# Editing a nanobody against a bacterial N-acetyltransferase domain-containing protein

The target is an N-acetyltransferase domain-containing protein from bacteria.

Target sequence: MQGYRISTAFEEMDLDCIHQFISQSYWAKGVPRDTLDKAIRNSFCFGVFTESNQQIAFARLITDKATFAYLADVFVLPDYRGSGISKWLVSEIVSHADLQGLRRMILATRDAHGLYEQYGFKPIEPAENFMQIWNPNVYQGENQ

Starting nanobody (numbered sequentially, as is the target): EVQLVESGGGLVQAGGSLRLSCVASGITLGNGLNAWYRQPPGNERDWVATIYGGNISYADSVKGRFTVSRDNAKNTLYLQMNSLEPEDTATYYCWDLVHEIWGQGTLVTVSS

Predicted complex (target, then binder):
């Protein structure tokens, strides 16, 4: 995409930018910096950068690059929305050579179903085959 | 050269049916991600349907009326459009994700 580039190199990720955004997100509000840094180090990450190397979008996959992936923490900074960056980022993820041949790639989304359906994602069926231990308050009480 | 060529568009009355074809040359569609998009006059391109391996997804506005299929022996993607409405009037495009290519489009006009 003109004016932007995608990188999967861990050393290029702007950890401060990523934490500042994700810690205010509805899905990970209050995530500690150390927790997110650990997650990023153990994930396959995609960053979108301007020509001046400012990071403006991110995604990460928890994956063995062989059988399974969980797509998480997808965002585009507000000033860069509406120009097709989200579609481009998702297209690069779904077509990436290291992510082919997976039996399953999953994500959770509150309000972006229309985006992901264009790239082959569907609601899980049957949903009851997926079970969770859920801790919605895991980031509360960090200061107690 | 790598091409996607759509055909089968035309003028049809509301409630009618059309079948669009998209023939690929220079690439093999296989189990890849292919999609149909449409561009209504004076508007942006809207997603219609995607096929990826054995998975098919549809935009809400076309669910139950449109059906995507792919014939790998003919290297052709199809869009069967039933119960057409005037709002379905658009130029229809076929798309291949991996090669990032579009067809030239085929015009569908639905008259009331």

All structures and effects on binding described here are computational predictions, and none has been measured.

## Trial 1: L97S

The binder's Leu97, in CDR3, rests against the target's helical residues Ser91, Val94 and Ser95. In the L97S variant, the predicted interaction with the target is weakened. No reliable pose emerges, so serine's contacts are unknown; it is probably too small and polar to cover the surface that leucine does. The starting design remains the incumbent.

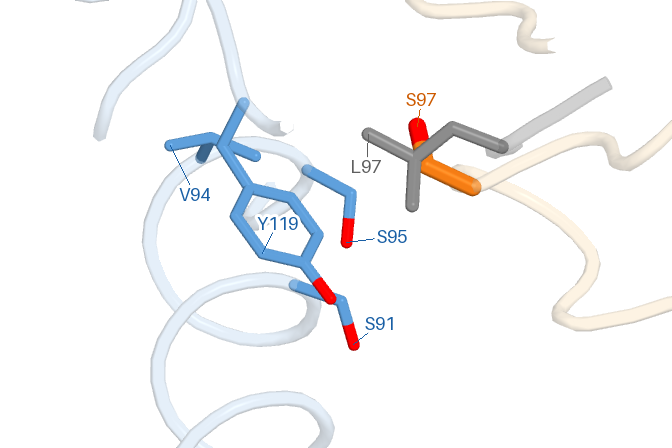
L97S beside target Ser91, Val94, Ser95 and Tyr119, with the old side chain gray, the new one orange and target residues blue. Dashes in these pictures mark polar contacts in a single prediction; a bond that most other predictions lack is treated as absent in the text.

## Trial 2: N55S

The binder's Asn55, in CDR2, lies against Lys122 in a target loop. Following N55S, the modelled complex is about equally stable. Ser55 hydrogen-bonds to the backbone of target Gly120, and the binder's Ser57 gains a bond to the backbone of target Glu117. These may simply offset the lost packing. The edit is not kept.

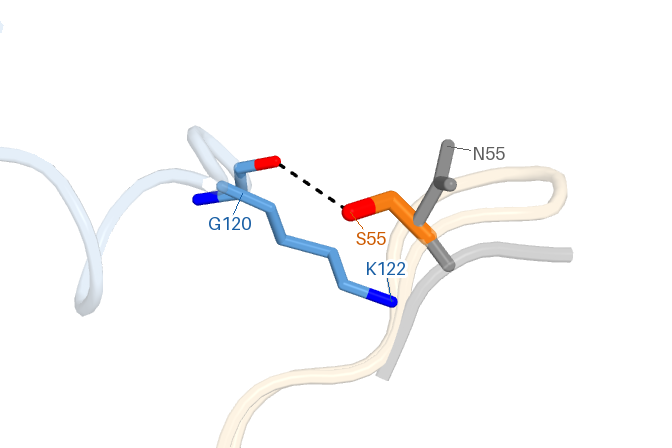
N55S with target Gly120 and Lys122.

## Trial 3: S57N + V98F

The binder's Ser57, in CDR2, only grazes target Glu117, Phe121 and Lys122, while its Val98, in CDR3, makes no consistent contact. S57N + V98F is a large predicted gain for binding.

Asn57 hydrogen-bonds to the backbones of target Glu117 and Phe121 and packs against Glu117. Phe98 reaches target Ser95 and Gln100. Both larger side chains seem to span gaps, the amide finding polar backbone and the ring providing a broad packing surface, though this trial cannot divide the credit. The variant becomes the incumbent.

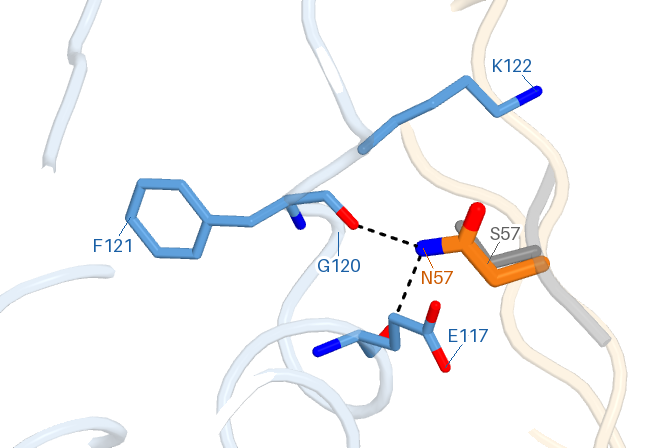
S57N with target Glu117, Gly120, Phe121 and Lys122.

## Trial 4: Y52I + N57S

In the binder's CDR2, Tyr52 sits against target Val94 and Gly120, and Asn57 bonds to the backbones of target Glu117 and Phe121. Y52I + N57S weakens predicted binding to the target. Ile52 only brushes tyrosine's partners, and Ser57 lacks asparagine's hydrogen bonds. Shorter reach at either position could be responsible. The incumbent stands.

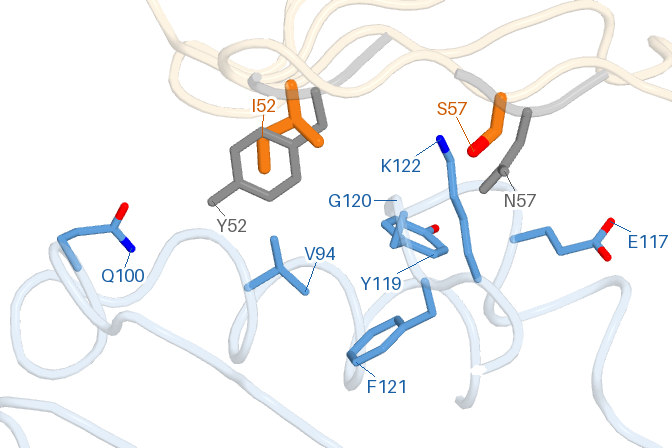
Y52I + N57S with target Val94, Glu117, Gly120, Phe121 and neighboring residues.

## Trial 5: L33V

The binder's Leu33, in CDR1, packs against target Tyr119. In the L33V variant, the predicted interaction is greatly weakened, and the nanobody has no dependable placement. Valine is also hydrophobic but is shorter and branches nearer the backbone, which suggests that leucine's reach toward the tyrosine matters. Leu33 stays.

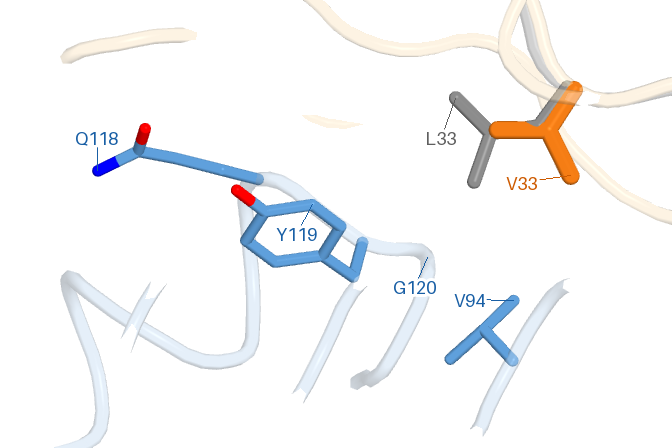
L33V, overlaid on the earlier design's pose, with target Val94, Gln118, Tyr119 and Gly120.

## Trial 6: I56T

The binder's Ile56, in CDR2, hydrogen-bonds through its backbone to target Lys122. Following I56T, the complex is predicted to be about as stable as the incumbent's. Thr56 makes only slight contact with Lys122, so the bond appears dispensable, and isoleucine's side chain has no evident packing to lose. The edit is set aside.

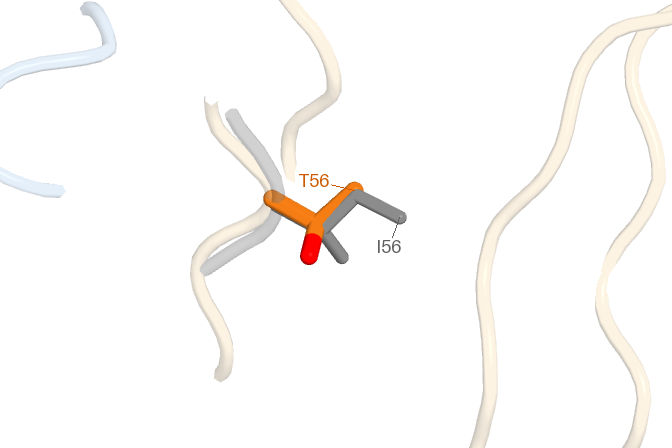
I56T, with no target residue near enough to be drawn.

## Trial 7: L97D + F98P

The binder's Leu97 covers target Ser91, Val94 and Ser95, and its Phe98 lies against target Ser95 and Gln100. L97D + F98P is a large predicted loss for binding, leaving no trustworthy pose. Aspartate would bring a charge to a partly nonpolar patch, while proline removes the aromatic ring and constrains CDR3. Either could be damaging, and neither is kept.

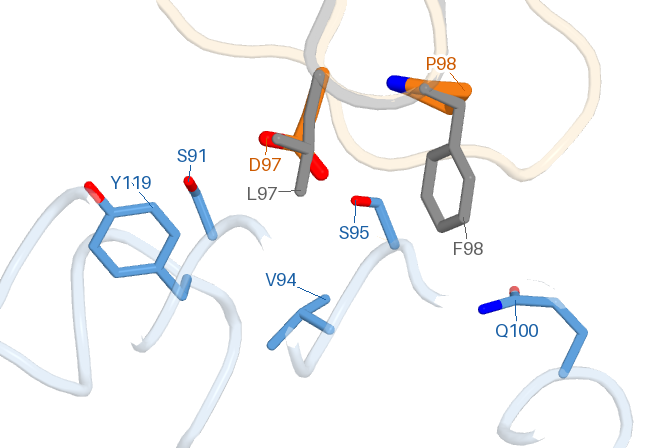
L97D + F98P, overlaid on the earlier design's pose, with target Ser91, Val94, Ser95, Gln100 and Tyr119.

## Trial 8: N55S + I56T

In the incumbent, Asn55 only skims target Gly120 and Lys122, and Ile56 has its backbone bond to that lysine. N55S + I56T strengthens predicted binding to the target.

Ser55 is in light contact with target Lys122, and Thr56 retains the backbone bond, so the contacts do not explain the gain. Each edit was neutral alone, although N55S was tried on the starting design. The pair is carried forward in the new incumbent.

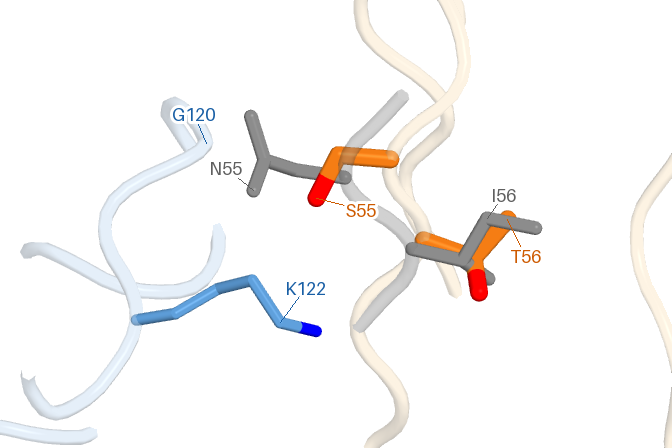
N55S + I56T with target Gly120 and Lys122.

## Trial 9: S55W + L97W

The binder's Ser55 scarcely meets target Lys122, while its Leu97 packs against target Ser91, Val94 and Ser95. In the S55W + L97W variant, the predicted interaction is much weaker, and no convincing pose is found. Tryptophan may be too bulky to lie against the helix at 97, but a penalty at 55 cannot be excluded. The incumbent is unchanged.

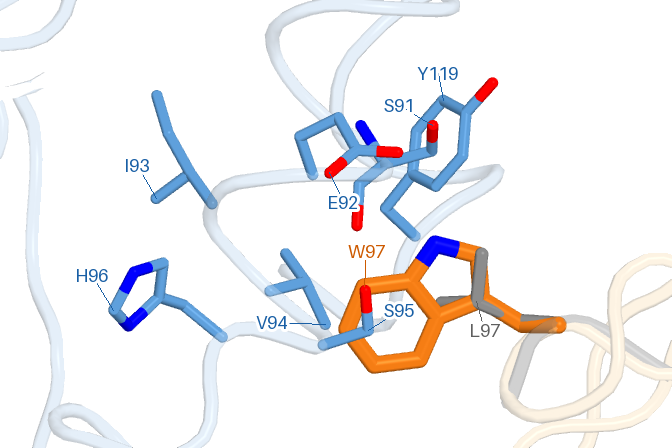
L97W, overlaid on the earlier design's pose, with target Ser91, Val94, Ser95, Tyr119 and neighboring residues.

## Trial 10: E100K

The binder's Glu100, in CDR3, sits close to the target's Glu92, which is also negatively charged. Following E100K, the modelled complex is more stable.

Lys100 forms a salt bridge with target Glu92. Turning repulsion into attraction is the likely reason for the gain, which comes even though the binder's Tyr52 stops packing against target Val94. E100K joins the incumbent.

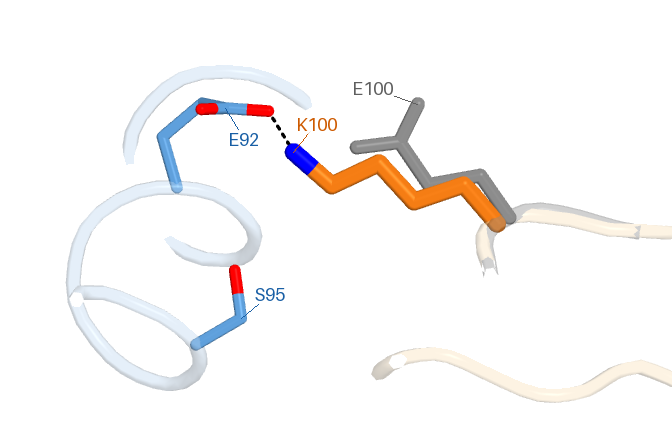
E100K with target Glu92 and Ser95.

## Trial 11: T56Y + K100R

The binder's Thr56 makes the backbone bond to target Lys122, and its Lys100 pairs with target Glu92. T56Y + K100R is predicted to be roughly binding-neutral.

Arg100 keeps the salt bridge and adds a hydrogen bond to target Ser95, while Tyr56 has no lasting contact. Elsewhere, the binder's Tyr52 regains target Val94 and its Ser55 engages target Gly120, but its Asn57 loses packing against target Glu117 and a bond to Lys122. The changes may cancel, with either positive residue serving at 100. The incumbent stays.

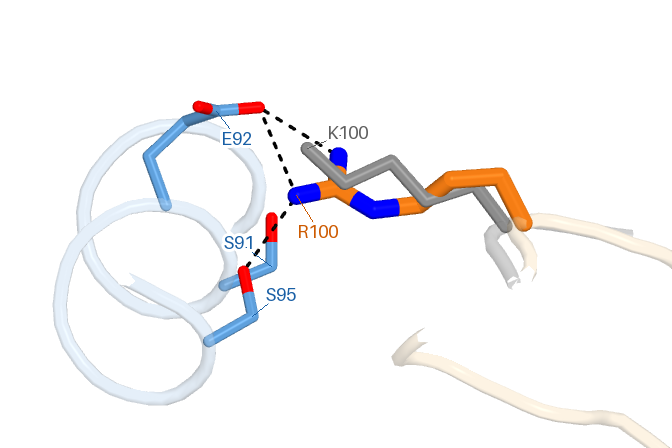
K100R with target Ser91, Glu92 and Ser95.

## Trial 12: N57Y + L97N

The binder's Asn57 bonds to target Lys122 and the backbones of Glu117 and Phe121; its Leu97 rests on target Ser91, Val94 and Ser95. N57Y + L97N greatly weakens predicted binding.

Tyr57 instead bonds to the backbone of target Gly120 and packs against Gly120 and Lys122. Asn97 hydrogen-bonds and packs with target Ser91 but leaves Val94 and Ser95. The binder's Lys100 picks up target Ser91 and Ser95, while its Trp95 loses target Tyr119 and its Thr56 loses the backbone bond. The new contacts apparently cannot replace the old ones, though the blame cannot be divided. Both edits are dropped.

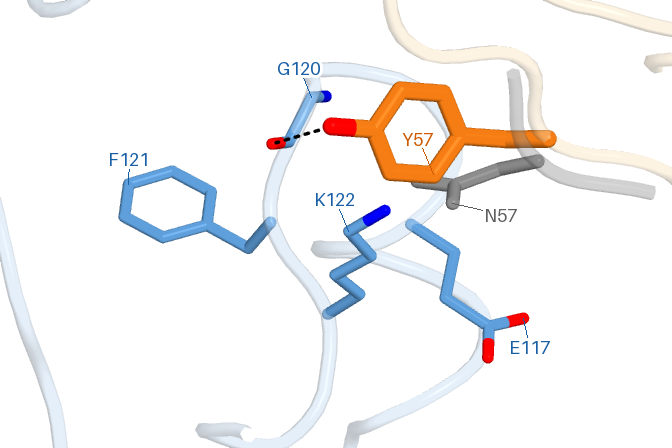
N57Y with target Glu117, Gly120, Phe121 and Lys122.

## Trial 13: Y52L

The incumbent's Tyr52 makes only glancing contact with target Val94, Gln100, Tyr119 and Gly120. In the Y52L variant, the predicted interaction is essentially preserved. Leu52 stays lightly in touch with target Tyr119 and Gly120, suggesting that the aromatic ring and hydroxyl add little in this design. With no gain, Tyr52 is retained.

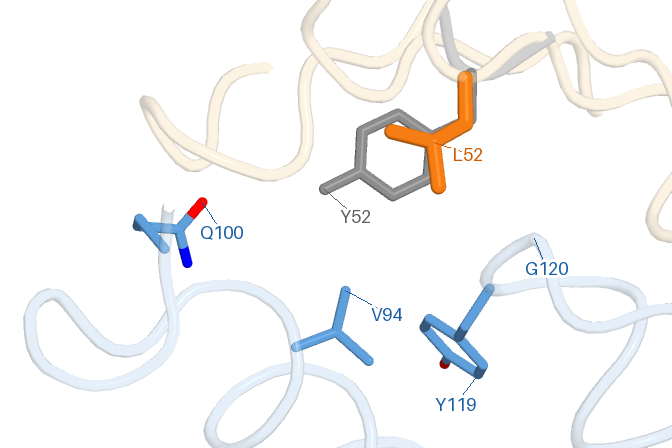
Y52L with target Val94, Gln100, Tyr119 and Gly120.

## Trial 14: N57S

The binder's Asn57 packs against target Glu117 and hydrogen-bonds to Lys122 and the backbones of Glu117 and Phe121. Following N57S, the modelled complex is less stable.

Ser57 merely grazes these residues, probably because its hydroxyl cannot match the amide's reach or its ability to bridge separate partners. This lone edit shows that Asn57 contributes in its own right, though it leaves open the share of V98F in Trial 3. Asn57 stays.

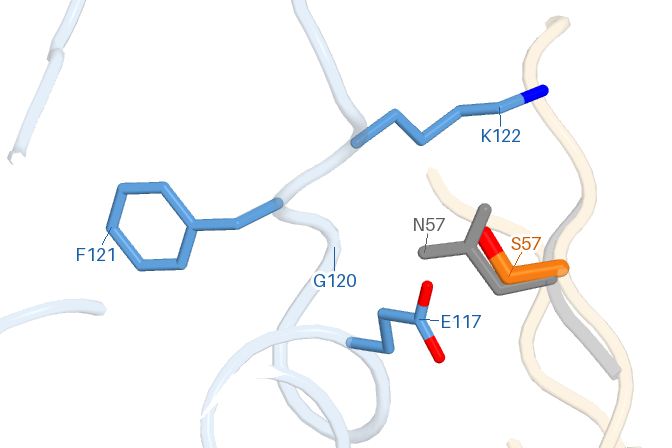
N57S with target Glu117, Gly120, Phe121 and Lys122.

## Trial 15: Y52R + F98L

The binder's Tyr52 lies loosely by target Val94, Gln100, Tyr119 and Gly120, and its Phe98 packs against target Ser95 and Gln100. Y52R + F98L is a predicted loss for binding.

Arg52 makes only faint contacts, and Leu98 just brushes target Ser95. Losing the phenylalanine's packing is a plausible cause, but an unpaired charge at 52 could also be costly. The incumbent holds.

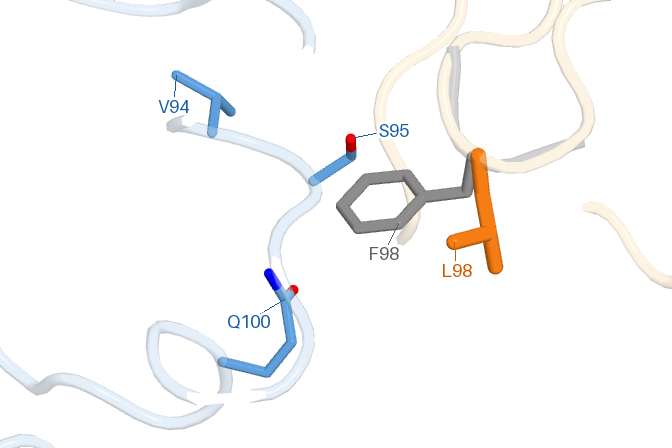
F98L with target Val94, Ser95 and Gln100.

## Trial 16: Y52N + N57G

The binder's Tyr52 is at most lightly engaged, while its Asn57 bonds to target Glu117, Phe121 and Lys122. Y52N + N57G sharply weakens predicted binding to the target.

Asn52 bonds to the backbone of target Tyr119, and the binder's Ser55 to that of target Gly120, but Gly57 has no persistent contact. Losing the amide at 57 probably contributes, as in Trial 14. The steeper drop could reflect glycine's flexibility or the change at 52. Neither edit is kept.

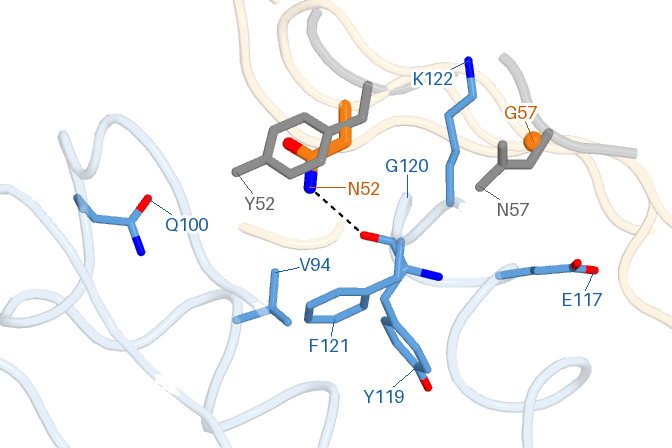
Y52N + N57G with target Glu117, Tyr119, Gly120, Phe121, Lys122 and neighboring residues.

## Trial 17: L97F

The binder's Leu97 lies against target Ser91, Val94 and Ser95. In the L97F variant, the predicted interaction is greatly weakened.

Phe97 packs against target Tyr119 instead. The binder's Leu33 gains target Val94, but its Trp95 loses target Tyr119, and its framework residue Tyr37 loses a hydrogen bond to target Gln118. The ring appears to disturb neighboring contacts, suggesting that shape matters here as well as hydrophobicity. Leu97 remains.

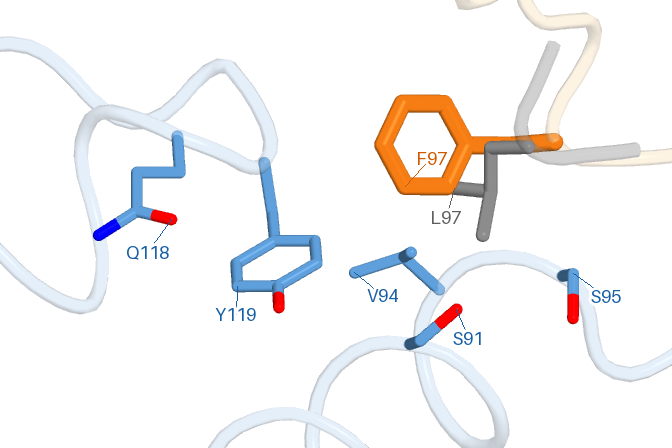
L97F with target Ser91, Val94, Ser95, Gln118 and Tyr119.

## Trial 18: S55V

The binder's Ser55 has only marginal contact with target Lys122. Following S55V, the complex is predicted to be about equally stable. Val55 packs against that lysine, and the binder's Tyr52 again meets target Val94, but these contacts seem too peripheral to matter much. The incumbent is retained.

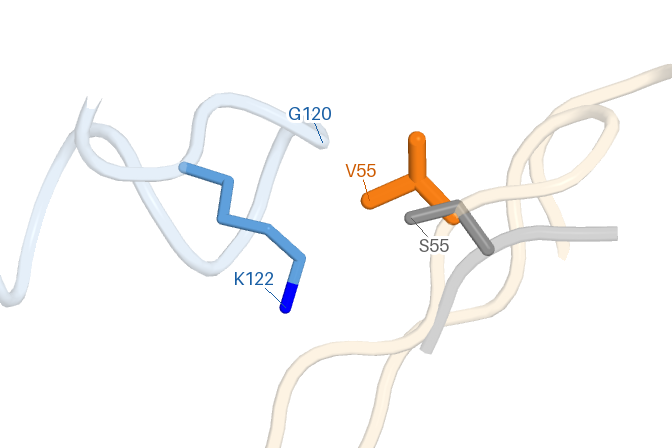
S55V with target Gly120 and Lys122.

## The final design

The best design is the incumbent from Trial 10, carrying N55S + I56T + S57N + V98F + E100K. It is predicted to bind far better than the starting nanobody, and its interface is modelled with confidence.

Final sequence: EVQLVESGGGLVQAGGSLRLSCVASGITLGNGLNAWYRQPPGNERDWVATIYGGSTNYADSVKGRFTVSRDNAKNTLYLQMNSLEPEDTATYYCWDLFHKIWGQGTLVTVSS

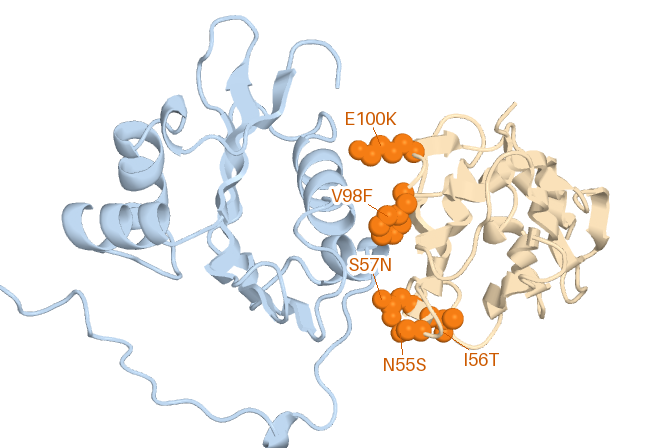
The final complex, with the target pale blue, the binder pale orange and side chains that differ from the start shown as orange spheres.

## What this target wants from a binder

The predictions favor well-fitted hydrophobic side chains against the target's helices. Leucine at binder position 97 covers target Ser91, Val94 and Ser95, and every variant replacing it fared worse, including serine and phenylalanine alone. The binder's Leu33 and Trp95 meet target Tyr119, and shortening Leu33 to valine is costly. The binder's Tyr37, Trp47 and Thr50 engage target Gln118, with Trp47 also against Glu117; like Trp95, they were never edited, so their importance is inferred from contacts.

Around this core, the predictions favor asparagine at binder position 57, bonding to target Lys122 and the backbones of Glu117 and Phe121, and a positive charge at binder position 100, opposite target Glu92. Phenylalanine at 98 adds packing against target Ser95 and Gln100, though its effect was never isolated. Binder positions 52, 55 and 56 tolerate some variation, with Ser55 and Thr56 favored as a pair.

The changes predicted to be worth avoiding are polar or aromatic replacements at binder position 97, shorter side chains at 33 or 57, and a negative charge facing target Glu92.